Client: My target is a bacterial protein adenylyltransferase, possibly just one domain of it. The site is mostly helical surface, with a loop running between helices.

Target sequence: MRYIDQLIADFKKILKDNKKILAEKLAEILDNVNYLHPFREGNGRTQREFLRLLALEKGLTLNLNPPDNESVYERYMKGTIESDVKTLTELIFELINRNEK

Starting antibody Fv: VH: EVQLVESGGGLVQPGGSLRLSCATSGFTFEEYSMSWVRQPPGKALEWLGFIYNKKDGGTTEYSASVKGRFSISRDNSQSILYLQMNTLRAEDSATYYCARNDSDLQTFDYWGQGTSVTVSS VL: DIVMTQSPSSLAVSAGEKVTMSCKSSQSLYATLTKENLLAWYQQKPGQSPKLLIYWASKRDSGVPDRFTGSGSGTDFTLTINGVQAEDLAVYYCKQDYLLFTFGGGTKLELK

Predicted structure:
Amino acid sequence: MRYIDQLIADFKKILKDNKKILAEKLAEILDNVNYLHPFREGNGRTQREFLRLLALEKGLTLNLNPPDNESVYERYMKGTIESDVKTLTELIFELINRNEK
Amino acid sequence: EVQLVESGGGLVQPGGSLRLSCATSGFTFEEYSMSWVRQPPGKALEWLGFIYNKKDGGTTEYSASVKGRFSISRDNSQSILYLQMNTLRAEDSATYYCARNDSDLQTFDYWGQGTSVTVSS
Amino acid sequence: DIVMTQSPSSLAVSAGEKVTMSCKSSQSLYATLTKENLLAWYQQKPGQSPKLLIYWASKRDSGVPDRFTGSGSGTDFTLTINGVQAEDLAVYYCKQDYLLFTFGGGTKLELK
């Protein structure tokens, strides 16, 4: 079993209430997917759609390229290029949490 | 005062079915996720499954040991949690507990007293 | 799945002694954003249902005496009872709360 398959299986075991853990796991998944298929090879839209669907499975809205906020896309790009999982985690949590309550 | 009271345990033959109930009071039941846990005589606790609160859709998660054989449901209007156990085996003999999940603590904060299930021919 | 291993399986001590027991997880329970470890300890006295003692590895639940201390991080956790009393006769379970829920096998505390 590939490591990415284990990360996805683990994600499915995280409770919907645990948004901070969900964000961490989504960031790890993004980082590992990009390692296998680097963002610079034109895979960015597919990677973002994959993450969006995973988040949706937990009732979360995740958009890493919102049309009205280039700063989000730039942080996502930089975190992905640098393999900076901590920064990606913080970004993803901000995005999924701002639609909360 | 939070109270959880399990019932429906008893003696059942292998291959049989049994439905357990957990009557709850002292809190707004629909706002809490709930778990079932079992403990065979003299053995360790084993988490069996979890059902989400109403806000999170009331969907379920199961341990591999019971997936496909057990199902969890809830009646939010009556504040009752259920465990339907099918295709029972001798190794399912245990005390069965319901437990309330506190989403802020991310753990179980209240437990029932348990109900005993014996699967024997 | 996360495997939880408790040791020893049982121990006997005299009242007033310090007791430590171990809980190890097969993978880290540390949540980066909260900086907390998602591990709980439960006490089960004979004939009773379990009772929450410790959450997030080190936080005592309301009403739990100060003699109970949880410590550790990542994959290695310890429950300490500083000055064991007769009422502490129980089985102690750790539980990981990171990926669904898994209990350890328990540590039985007996008094000499």
């Amino acid at each position: 079993m590939r490591y990415i398959d284990q990360l996805i299986a683990d994600f499915k075991k995280i409770l919907k209430d645990n948004k901070k853990i969900l964000a961490e796991k989504l960031a790890e998944i993004l980082d590992n997917v990009n390692y296998l298929h680097p963002f610079r090879e034109g895979n960015g839209r597919t990677q973002r759609e994959f993450l969006r669907l995973l988040a949706l499975e937990k009732g979360l809205t995740l958009n890493l390229n919102p049309p009205d906020n280039e700063s989000v896309y730039e942080r996502y790009m930089k975190g992905t290029i640098e393999s900076d999982v901590k920064t990606l985690t913080e970004l993803i949590f901000e995005l999924i949490n701002r639609n909360e309550k | 005062e939070v109270q959880l009271v399990e019932s429906g345990g008893g003696l059942v033959q292998p291959g049989g079915s049994l439905r357990l109930s957990c009557a709850t009071s002292g809190f707004t039941f629909e706002e809490y996720s709930m778990s079932w846990v079992r403990q065979p005589p003299g053995k360790a606790l084993e988490w069996l499954g979890f059902i989400y609160n109403k806000k999170d859709g009331g969907t379920t998660e199961y341990s591999a040991s019971v997936k496909g054989r057990f199902s969890i449901s809830r009646d939010n209007s009556q504040s009752i949690l259920y465990l339907q156990m099918n295709t029972l085996r001798a190794e399912d003999s245990a005390t069965y507990y319901c437990a309330r999940n506190d989403s802020d603590l991310q753990t179980f904060d209240y437990w029932g007293q348990g109900t005993s299930v014996t699967v024997s021919s | 799945d996360i495997v939880m291993t408790q040791s020893p399986s049982s121990l006997a001590v005299s009242a007033g002694e310090k007791v430590t027991m171990s809980c190890k997880s097969s993978q880290s329970l540390y949540a980066t954003l909260t900086k907390e470890n998602l591990l709980a300890w439960y006490q089960q006295k004979p004939g009773q249902s379990p009772k929450l003692l410790i959450y997030w590895a080190s936080k005592r639940d309301s009403g739990v005496p100060d003699r109970f201390t949880g410590s550790g991080s990542g994959t290695d956790f310890t429950l300490t009872i500083n000055g064991v009393q007769a009422e502490d006769l129980a089985v102690y379970y750790c539980k990981q709360d990171y990926l669904l829920f898994t209990f350890g096998g328990g540590t039985k505390l007996e008094l000499k």

Consultant: I number residues sequentially along each chain rather than by an antibody scheme. The structures and outcomes here all come from computation, with no measurement behind them. In the starting model, VH meets the target's loop from L15 to N18. VL also touches L15, along with the stretch from D10 to I14 and a helical face bearing K20, I21, E24, T89 and F93.

Client: The first candidate changes VL: L to I at position 33, T to P at position 34 and L to E at position 100.

Consultant: VL L33 rests against the target's K20, T89 and F93, and VL T34 against its K20. VL L100 touches the target's K13, with a hydrogen bond between their backbones. The candidate comes out far behind in the prediction, with no reliable placement on the target. Proline may distort CDR-L1, but any of the changes could be responsible. The starting design remains the baseline.

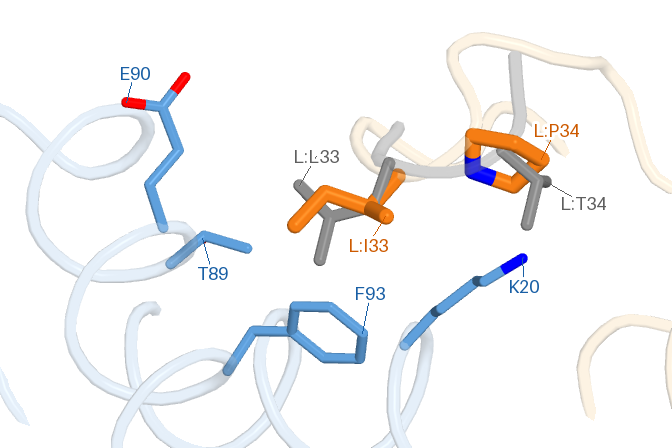
VL L to I at position 33 and T to P at position 34 near the target's K20, T89 and F93, with old side chains gray, new ones orange and target residues blue. Here and below, any dashes link polar atoms that lie close in one sampled model; only those that persist from model to model count as bonds in the text.

Client: What about T to I at position 32 of VL?

Consultant: That threonine touches and hydrogen-bonds to the target's E24. The predicted effect is neutral, so the baseline stays. Isoleucine has no hydroxyl, but it still touches E24 and bonds to it through the backbone, while VL A31 and T34 lose their contacts. The hydroxyl appears dispensable.

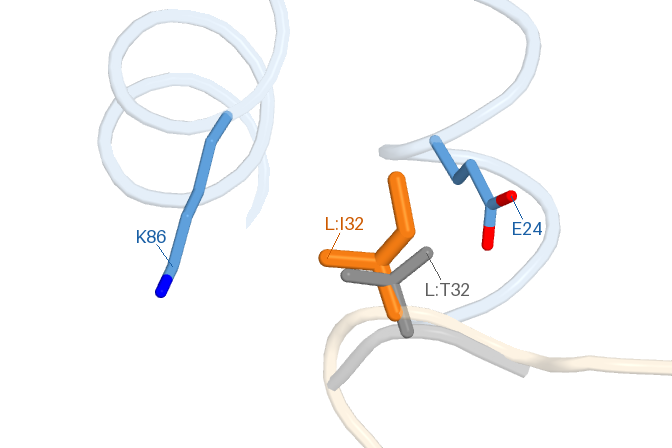
VL T to I at position 32, beside the target's E24 and K86.

Client: Suppose VH takes D to H at position 56, while VL takes A to S at position 31 and L to F at position 38.

Consultant: VH D56 contacts the target's K16 but lies near its D17, a like charge. VL A31 and L38 both touch the target's I21. This candidate is predicted to bind much more tightly and becomes the baseline.

VH H56 keeps the K16 contact and hydrogen-bonds to the target's D17, and VH T59 gains a bond to K16. VL F38 stays on I21. VL S31 and the backbones of VL T32 and L33 now bond to the target's E24, although VL Y98 stops doing so. Less repulsion and better bonding around E24 are plausible reasons, but no single change can take the credit.

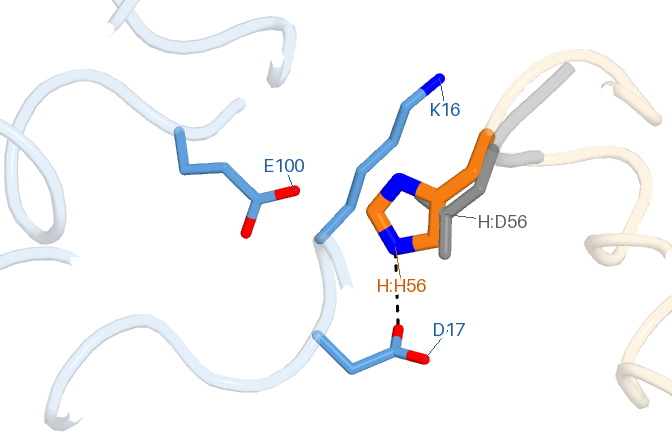
VH D to H at position 56, with the target's K16, D17 and E100.

Client: And T to F at position 32 of VL?

Consultant: The threonine now bonds to the target's E24 through both side chain and backbone. The change is predicted to strengthen binding, and it joins the baseline. Phenylalanine keeps the backbone bond and lies against the target's E24, K86 and T89. Its ring probably helps by covering surface that threonine and isoleucine do not reach.

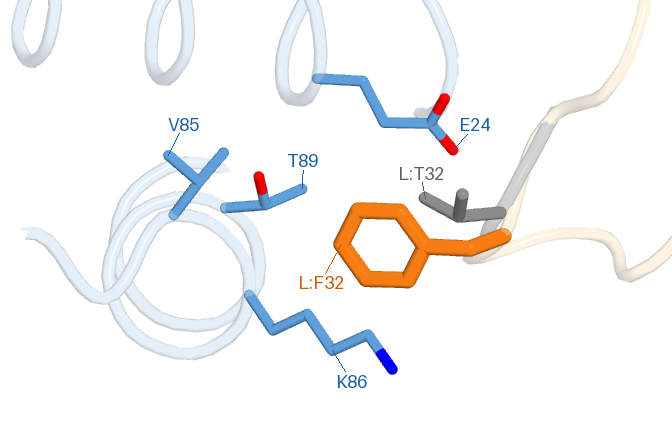
VL T to F at position 32, among the target's E24, V85, K86 and T89.

Client: How does Y to W at position 98 of VL fare?

Consultant: The tyrosine sits against the target's I21. With tryptophan, the design is far less likely to bind, by the model, so tyrosine stays. The I21 contact survives and VL F32 gains the target's V85, but VH Q106 loses its hydrogen bond to the target's N18. The bulkier ring may disturb neighboring loops, though the contacts hardly explain so large a drop.

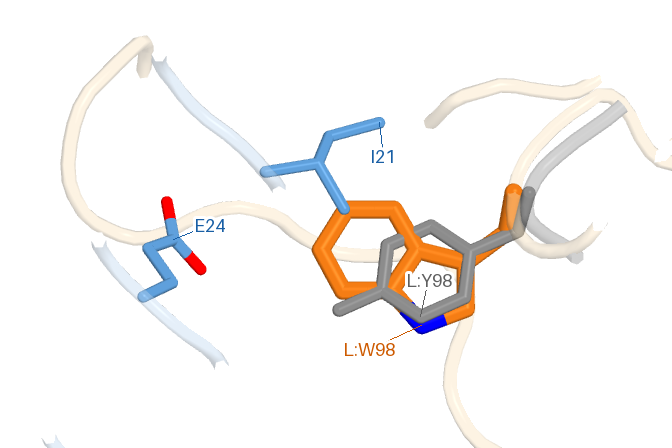
VL Y to W at position 98, next to the target's I21 and E24.

Client: Next is Y to M at position 52 of VH, with F to L at position 32 and L to Y at position 99 of VL.

Consultant: VH Y52 lies against the target's L15 and K16 and bonds to the K16 backbone. VL F32 covers the target's E24, K86 and T89, and VL L99 touches its D10 and I14. The predicted effect is strongly negative, and the baseline holds. The model finds no dependable binding position. Methionine cannot reproduce the tyrosine's hydroxyl bond, but that is only one possible cause.

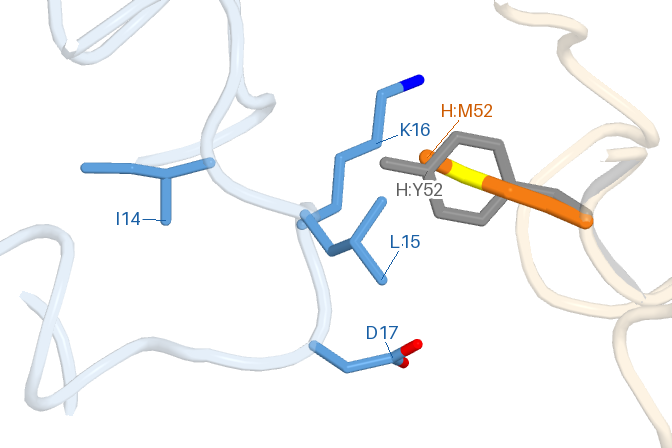
VH Y to M at position 52, overlaid on the baseline's pose near the target's L15, K16 and D17.

Client: What if VH has F to W at position 50 and VL has L to H at position 99?

Consultant: VH F50 touches the target's L15, and VL L99 its D10 and I14. The pair is predicted to weaken binding greatly and is dropped. Again the complex has no trustworthy arrangement. Tryptophan may crowd L15, or histidine may suit I14 less well than leucine does.

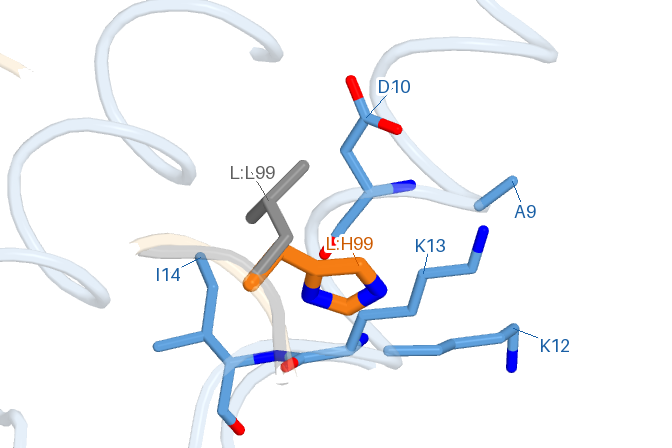
VL L to H at position 99, overlaid on the baseline's pose near the target's D10, K13 and I14.

Client: Consider H to Y at position 56 of VH, plus F to Y at position 32 and L to Y at position 100 of VL.

Consultant: VH H56 touches the target's K16 and bonds to its D17. VL F32 spans the target's E24, K86 and T89, and VL L100 meets its K13. The candidate comes out level in the prediction, leaving the baseline in place. VH Y56 lies against K16 and D17, and VL Y32 keeps K86 and the backbone bond to E24. VL Y100 keeps the backbone bond to K13 and reaches the target's L15. Small gains and losses may cancel.

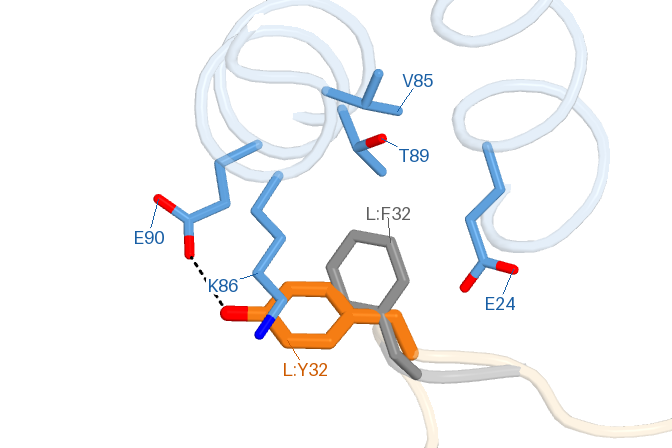
VL F to Y at position 32, with the target's E24, K86 and T89.

Client: And H to D at position 56 of VH, with F to W at position 32 of VL?

Consultant: This replaces the same histidine at the target's K16 and D17, and the same ring at its E24, K86 and T89. Predicted binding is about unchanged, so neither change is kept. VH D56 faces the like charge of D17 again, VL W32 holds only E24, and VH Q106 picks up the target's L15. The tolerated aspartate suggests that relieving repulsion is not the whole explanation for the earlier large gain.

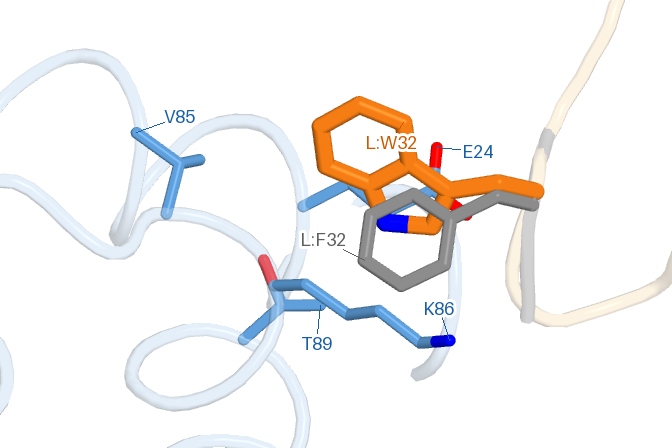
VL F to W at position 32, near the target's E24, K86 and T89.

Client: What happens in VH with G to Y at position 58 and N to Y at position 101?

Consultant: Neither original residue has a stable contact with the target. This candidate comes out ahead in the prediction and is the new baseline. VH Y101 reaches the target's L15, while VH Y58 makes no lasting contact. VH H56 loses its bond to the target's D17, and VH Q106 keeps only its hydrogen bond to the target's N18. Covering more of the nonpolar L15 is a likely reason for the gain, though the changes are not separated.

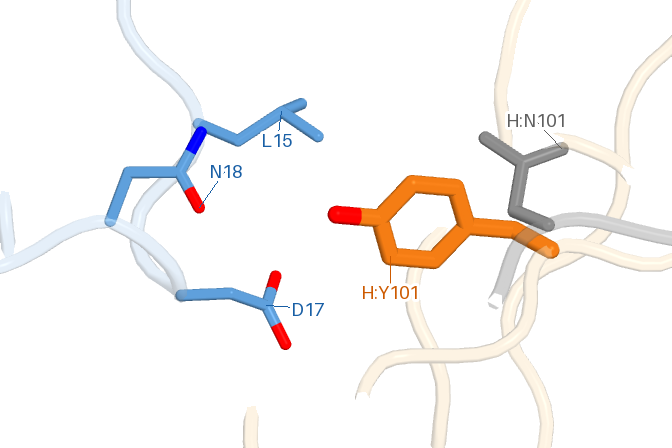
VH N to Y at position 101, with the target's L15, D17 and N18.

Client: In VL, what about L to V at position 99, L to G at position 100 and F to M at position 101?

Consultant: VL L99 now touches the target's D10, K13 and I14, VL L100 its K13, and VL F101 its L15. The candidate is predicted to bind more weakly and is set aside. Valine keeps the contacts, but glycine retains only the backbone bond to K13, and methionine just grazes L15. Lost packing probably outweighs the bonds that return between VH H56 and the target's D17 and between VL Y98 and its E24.

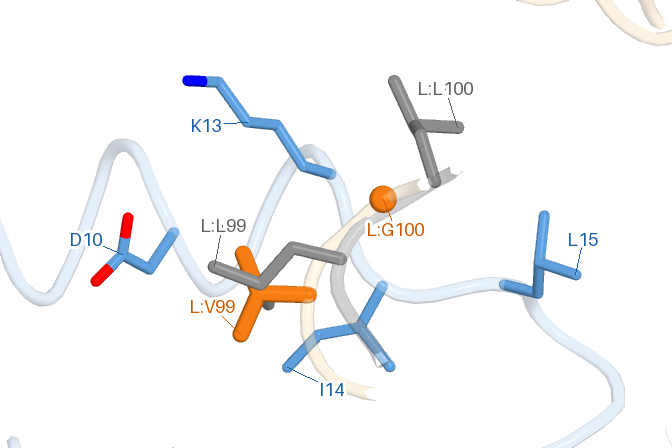
VL L to V at position 99 and L to G at position 100, beside the target's D10, K13, I14 and L15.

Client: Or, in VL, L to R at position 99 and F to Q at position 101?

Consultant: That leucine lies along the target's D10, K13 and I14, and the phenylalanine against its L15. Binding is much less likely, by the model, and the baseline stands. No convincing bound structure emerges. Arginine could in principle pair with D10, but polar side chains probably suit I14 and L15 poorly.

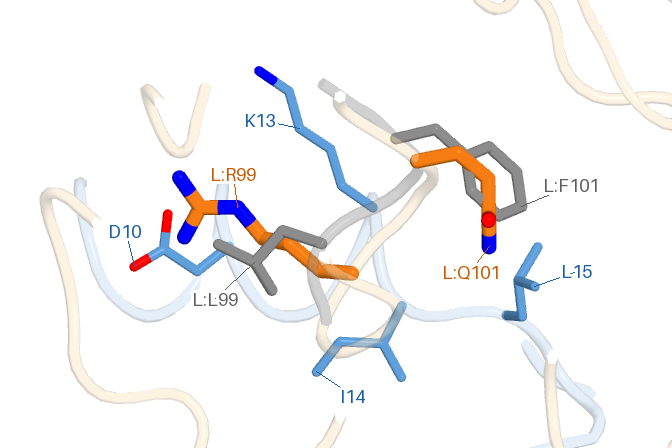
VL L to R at position 99 and F to Q at position 101, near the target's D10, K13, I14 and L15.

Client: Take Y to S at position 101 of VH, with L to D at position 100 and F to M at position 101 of VL.

Consultant: VH Y101 and VL F101 both touch the target's L15, and VL L100 holds its K13. The prediction puts this candidate far behind, so nothing carries forward. Serine loses contact, methionine only brushes L15, and aspartate scarcely meets K13 despite the opposite charge, losing the backbone bond. New contacts elsewhere, including a salt bridge from VH K55 to the target's E100, apparently cannot compensate.

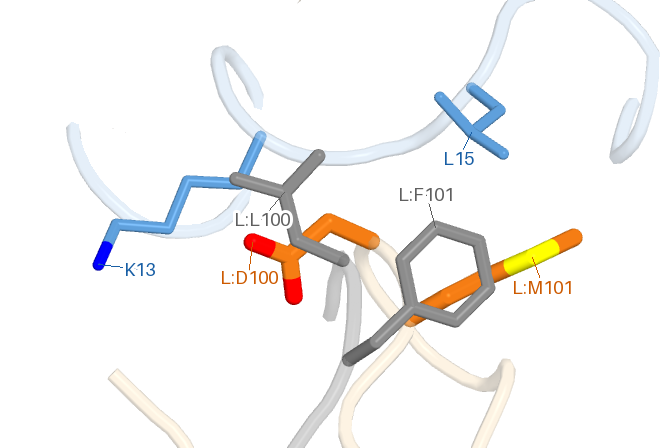
VL L to D at position 100 and F to M at position 101, with the target's K13 and L15.

Client: How about Y to Q at position 101 of VH, with Y to F at position 30 and L to M at position 33 of VL?

Consultant: VH Y101 touches the target's L15, and VL Y30 skims its E24. VL L33 lies against the target's K20, E24, T89 and F93, with a backbone bond to E24. The predicted effect is negligible, and the baseline stays. VL M33 keeps those contacts, and VL F30 remains peripheral. VH Q101 hardly reaches L15 and VH Y52 loses it, but VH Q106 gains it while giving up its bond to the target's N18. That rearrangement may offset the missing ring.

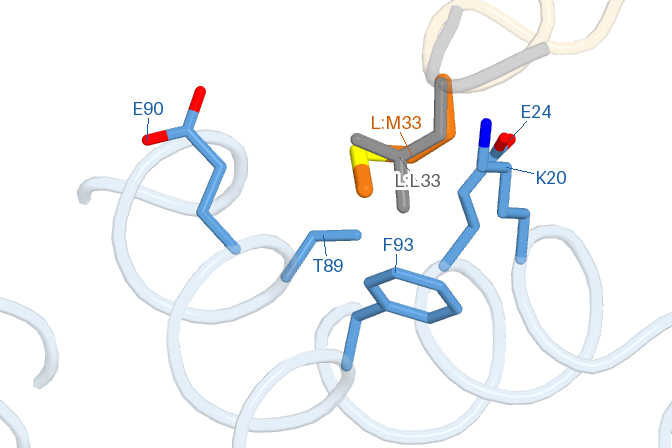
VL L to M at position 33, among the target's K20, E24, T89 and F93.

Client: What of H to N at position 56 of VH, plus T to S at position 34 and K to T at position 59 of VL?

Consultant: VH H56 touches the target's K16 and VL T34 its K20, while VL K59 has no regular contact. The candidate is about as likely to bind, by the model, and is not adopted. VH N56 bonds to the target's K16 and D17, VL S34 only grazes its K20 and E24, and VL T59 stays clear. Extra polar bonds seem to add little at this edge.

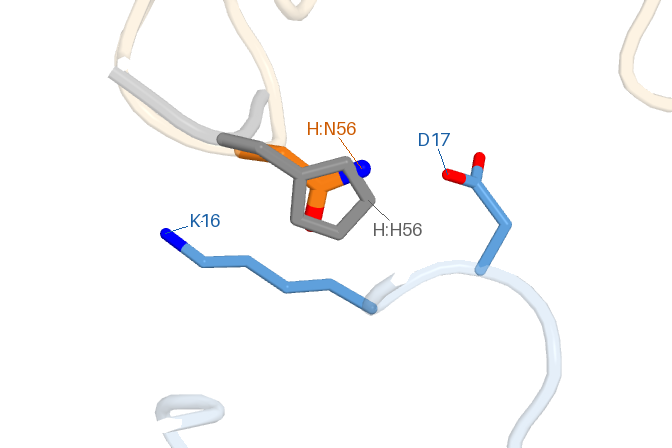
VH H to N at position 56, beside the target's K16 and D17.

Client: And Q to N at position 106 of VH, with K to T at position 59 of VL?

Consultant: The glutamine bonds to the target's N18, and the lysine has no steady partner on the target. The prediction is essentially a tie, so the baseline remains. The shorter amide still bonds to N18, which may explain the tolerance, and VL T59 again makes no lasting contact. VH K55 pairs with the target's E100 and VH S103 touches its D17, without evident benefit.

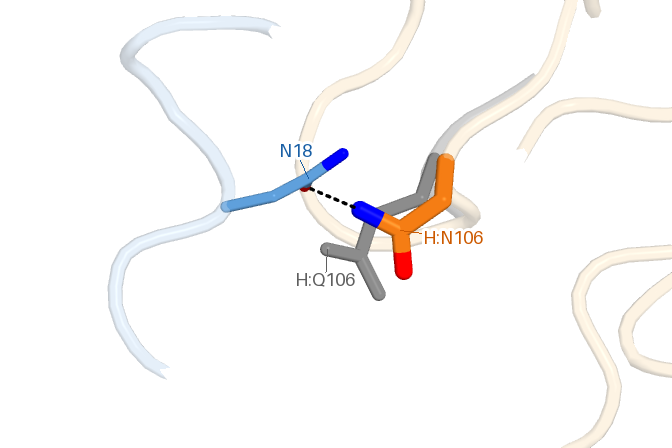
VH Q to N at position 106, next to the target's N18.

Client: What about F to D at position 50 of VH and Y to N at position 30 of VL?

Consultant: VH F50 rests on the target's L15, and VL Y30 brushes its E24. These changes are predicted to weaken binding sharply and are left out. Aspartate almost loses L15, and asparagine remains marginal at E24, though VH H56 regains its bond to the target's D17. Replacing a ring with a charge beside leucine is the likelier cause, but the changes come together.

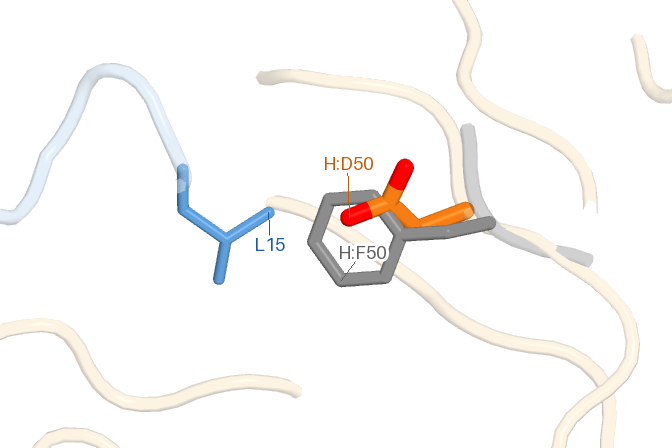
VH F to D at position 50, next to the target's L15.

Client: Which design is best overall?

Consultant: The current baseline, which is predicted to bind much more tightly than the start and has a confidently modelled interface. It carries H56, Y58 and Y101 in VH, and S31, F32 and F38 in VL.

Final sequence: VH: EVQLVESGGGLVQPGGSLRLSCATSGFTFEEYSMSWVRQPPGKALEWLGFIYNKKHGYTTEYSASVKGRFSISRDNSQSILYLQMNTLRAEDSATYYCARYDSDLQTFDYWGQGTSVTVSS VL: DIVMTQSPSSLAVSAGEKVTMSCKSSQSLYSFLTKENFLAWYQQKPGQSPKLLIYWASKRDSGVPDRFTGSGSGTDFTLTINGVQAEDLAVYYCKQDYLLFTFGGGTKLELK

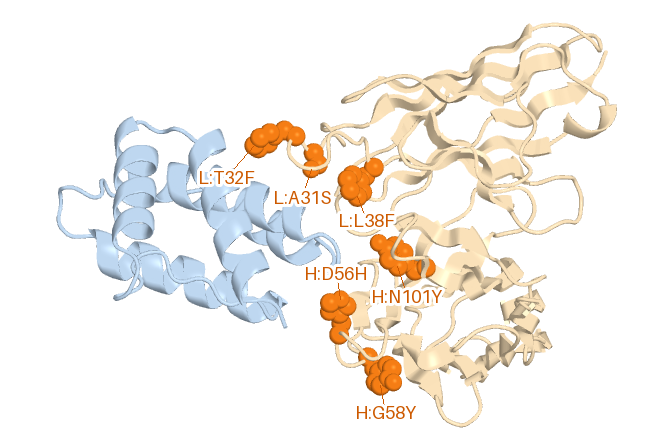
The whole final complex, with the target pale blue, the binder pale orange and side chains that differ from the start as orange spheres.

Client: So what does this target want from a binder?

Consultant: The predictions favor aromatic rings around the target's L15, from VH F50, VH Y52 and VL F101, with VH Y101 a more replaceable addition. They favor leucine at VL position 99 against the target's I14, and a sizeable uncharged residue at VL position 100 that keeps the backbone bond to its K13.

On the helical face, they favor hydrogen bonds from CDR-L1 to the target's E24, phenylalanine at VL position 32 reaching its K86 and T89, and leucine or methionine at VL position 33 against its F93. VL F38 and Y98 cover the target's I21. VH position 56 accepts varied side chains, and either amide serves at VH position 106.

The clearest thing to avoid is tryptophan at VL position 98. With less certainty, because those changes come in groups, the predictions also disfavor charged residues at VH position 50 or VL positions 99 and 100, rings at VL position 99, and giving up the phenylalanine at VL position 101.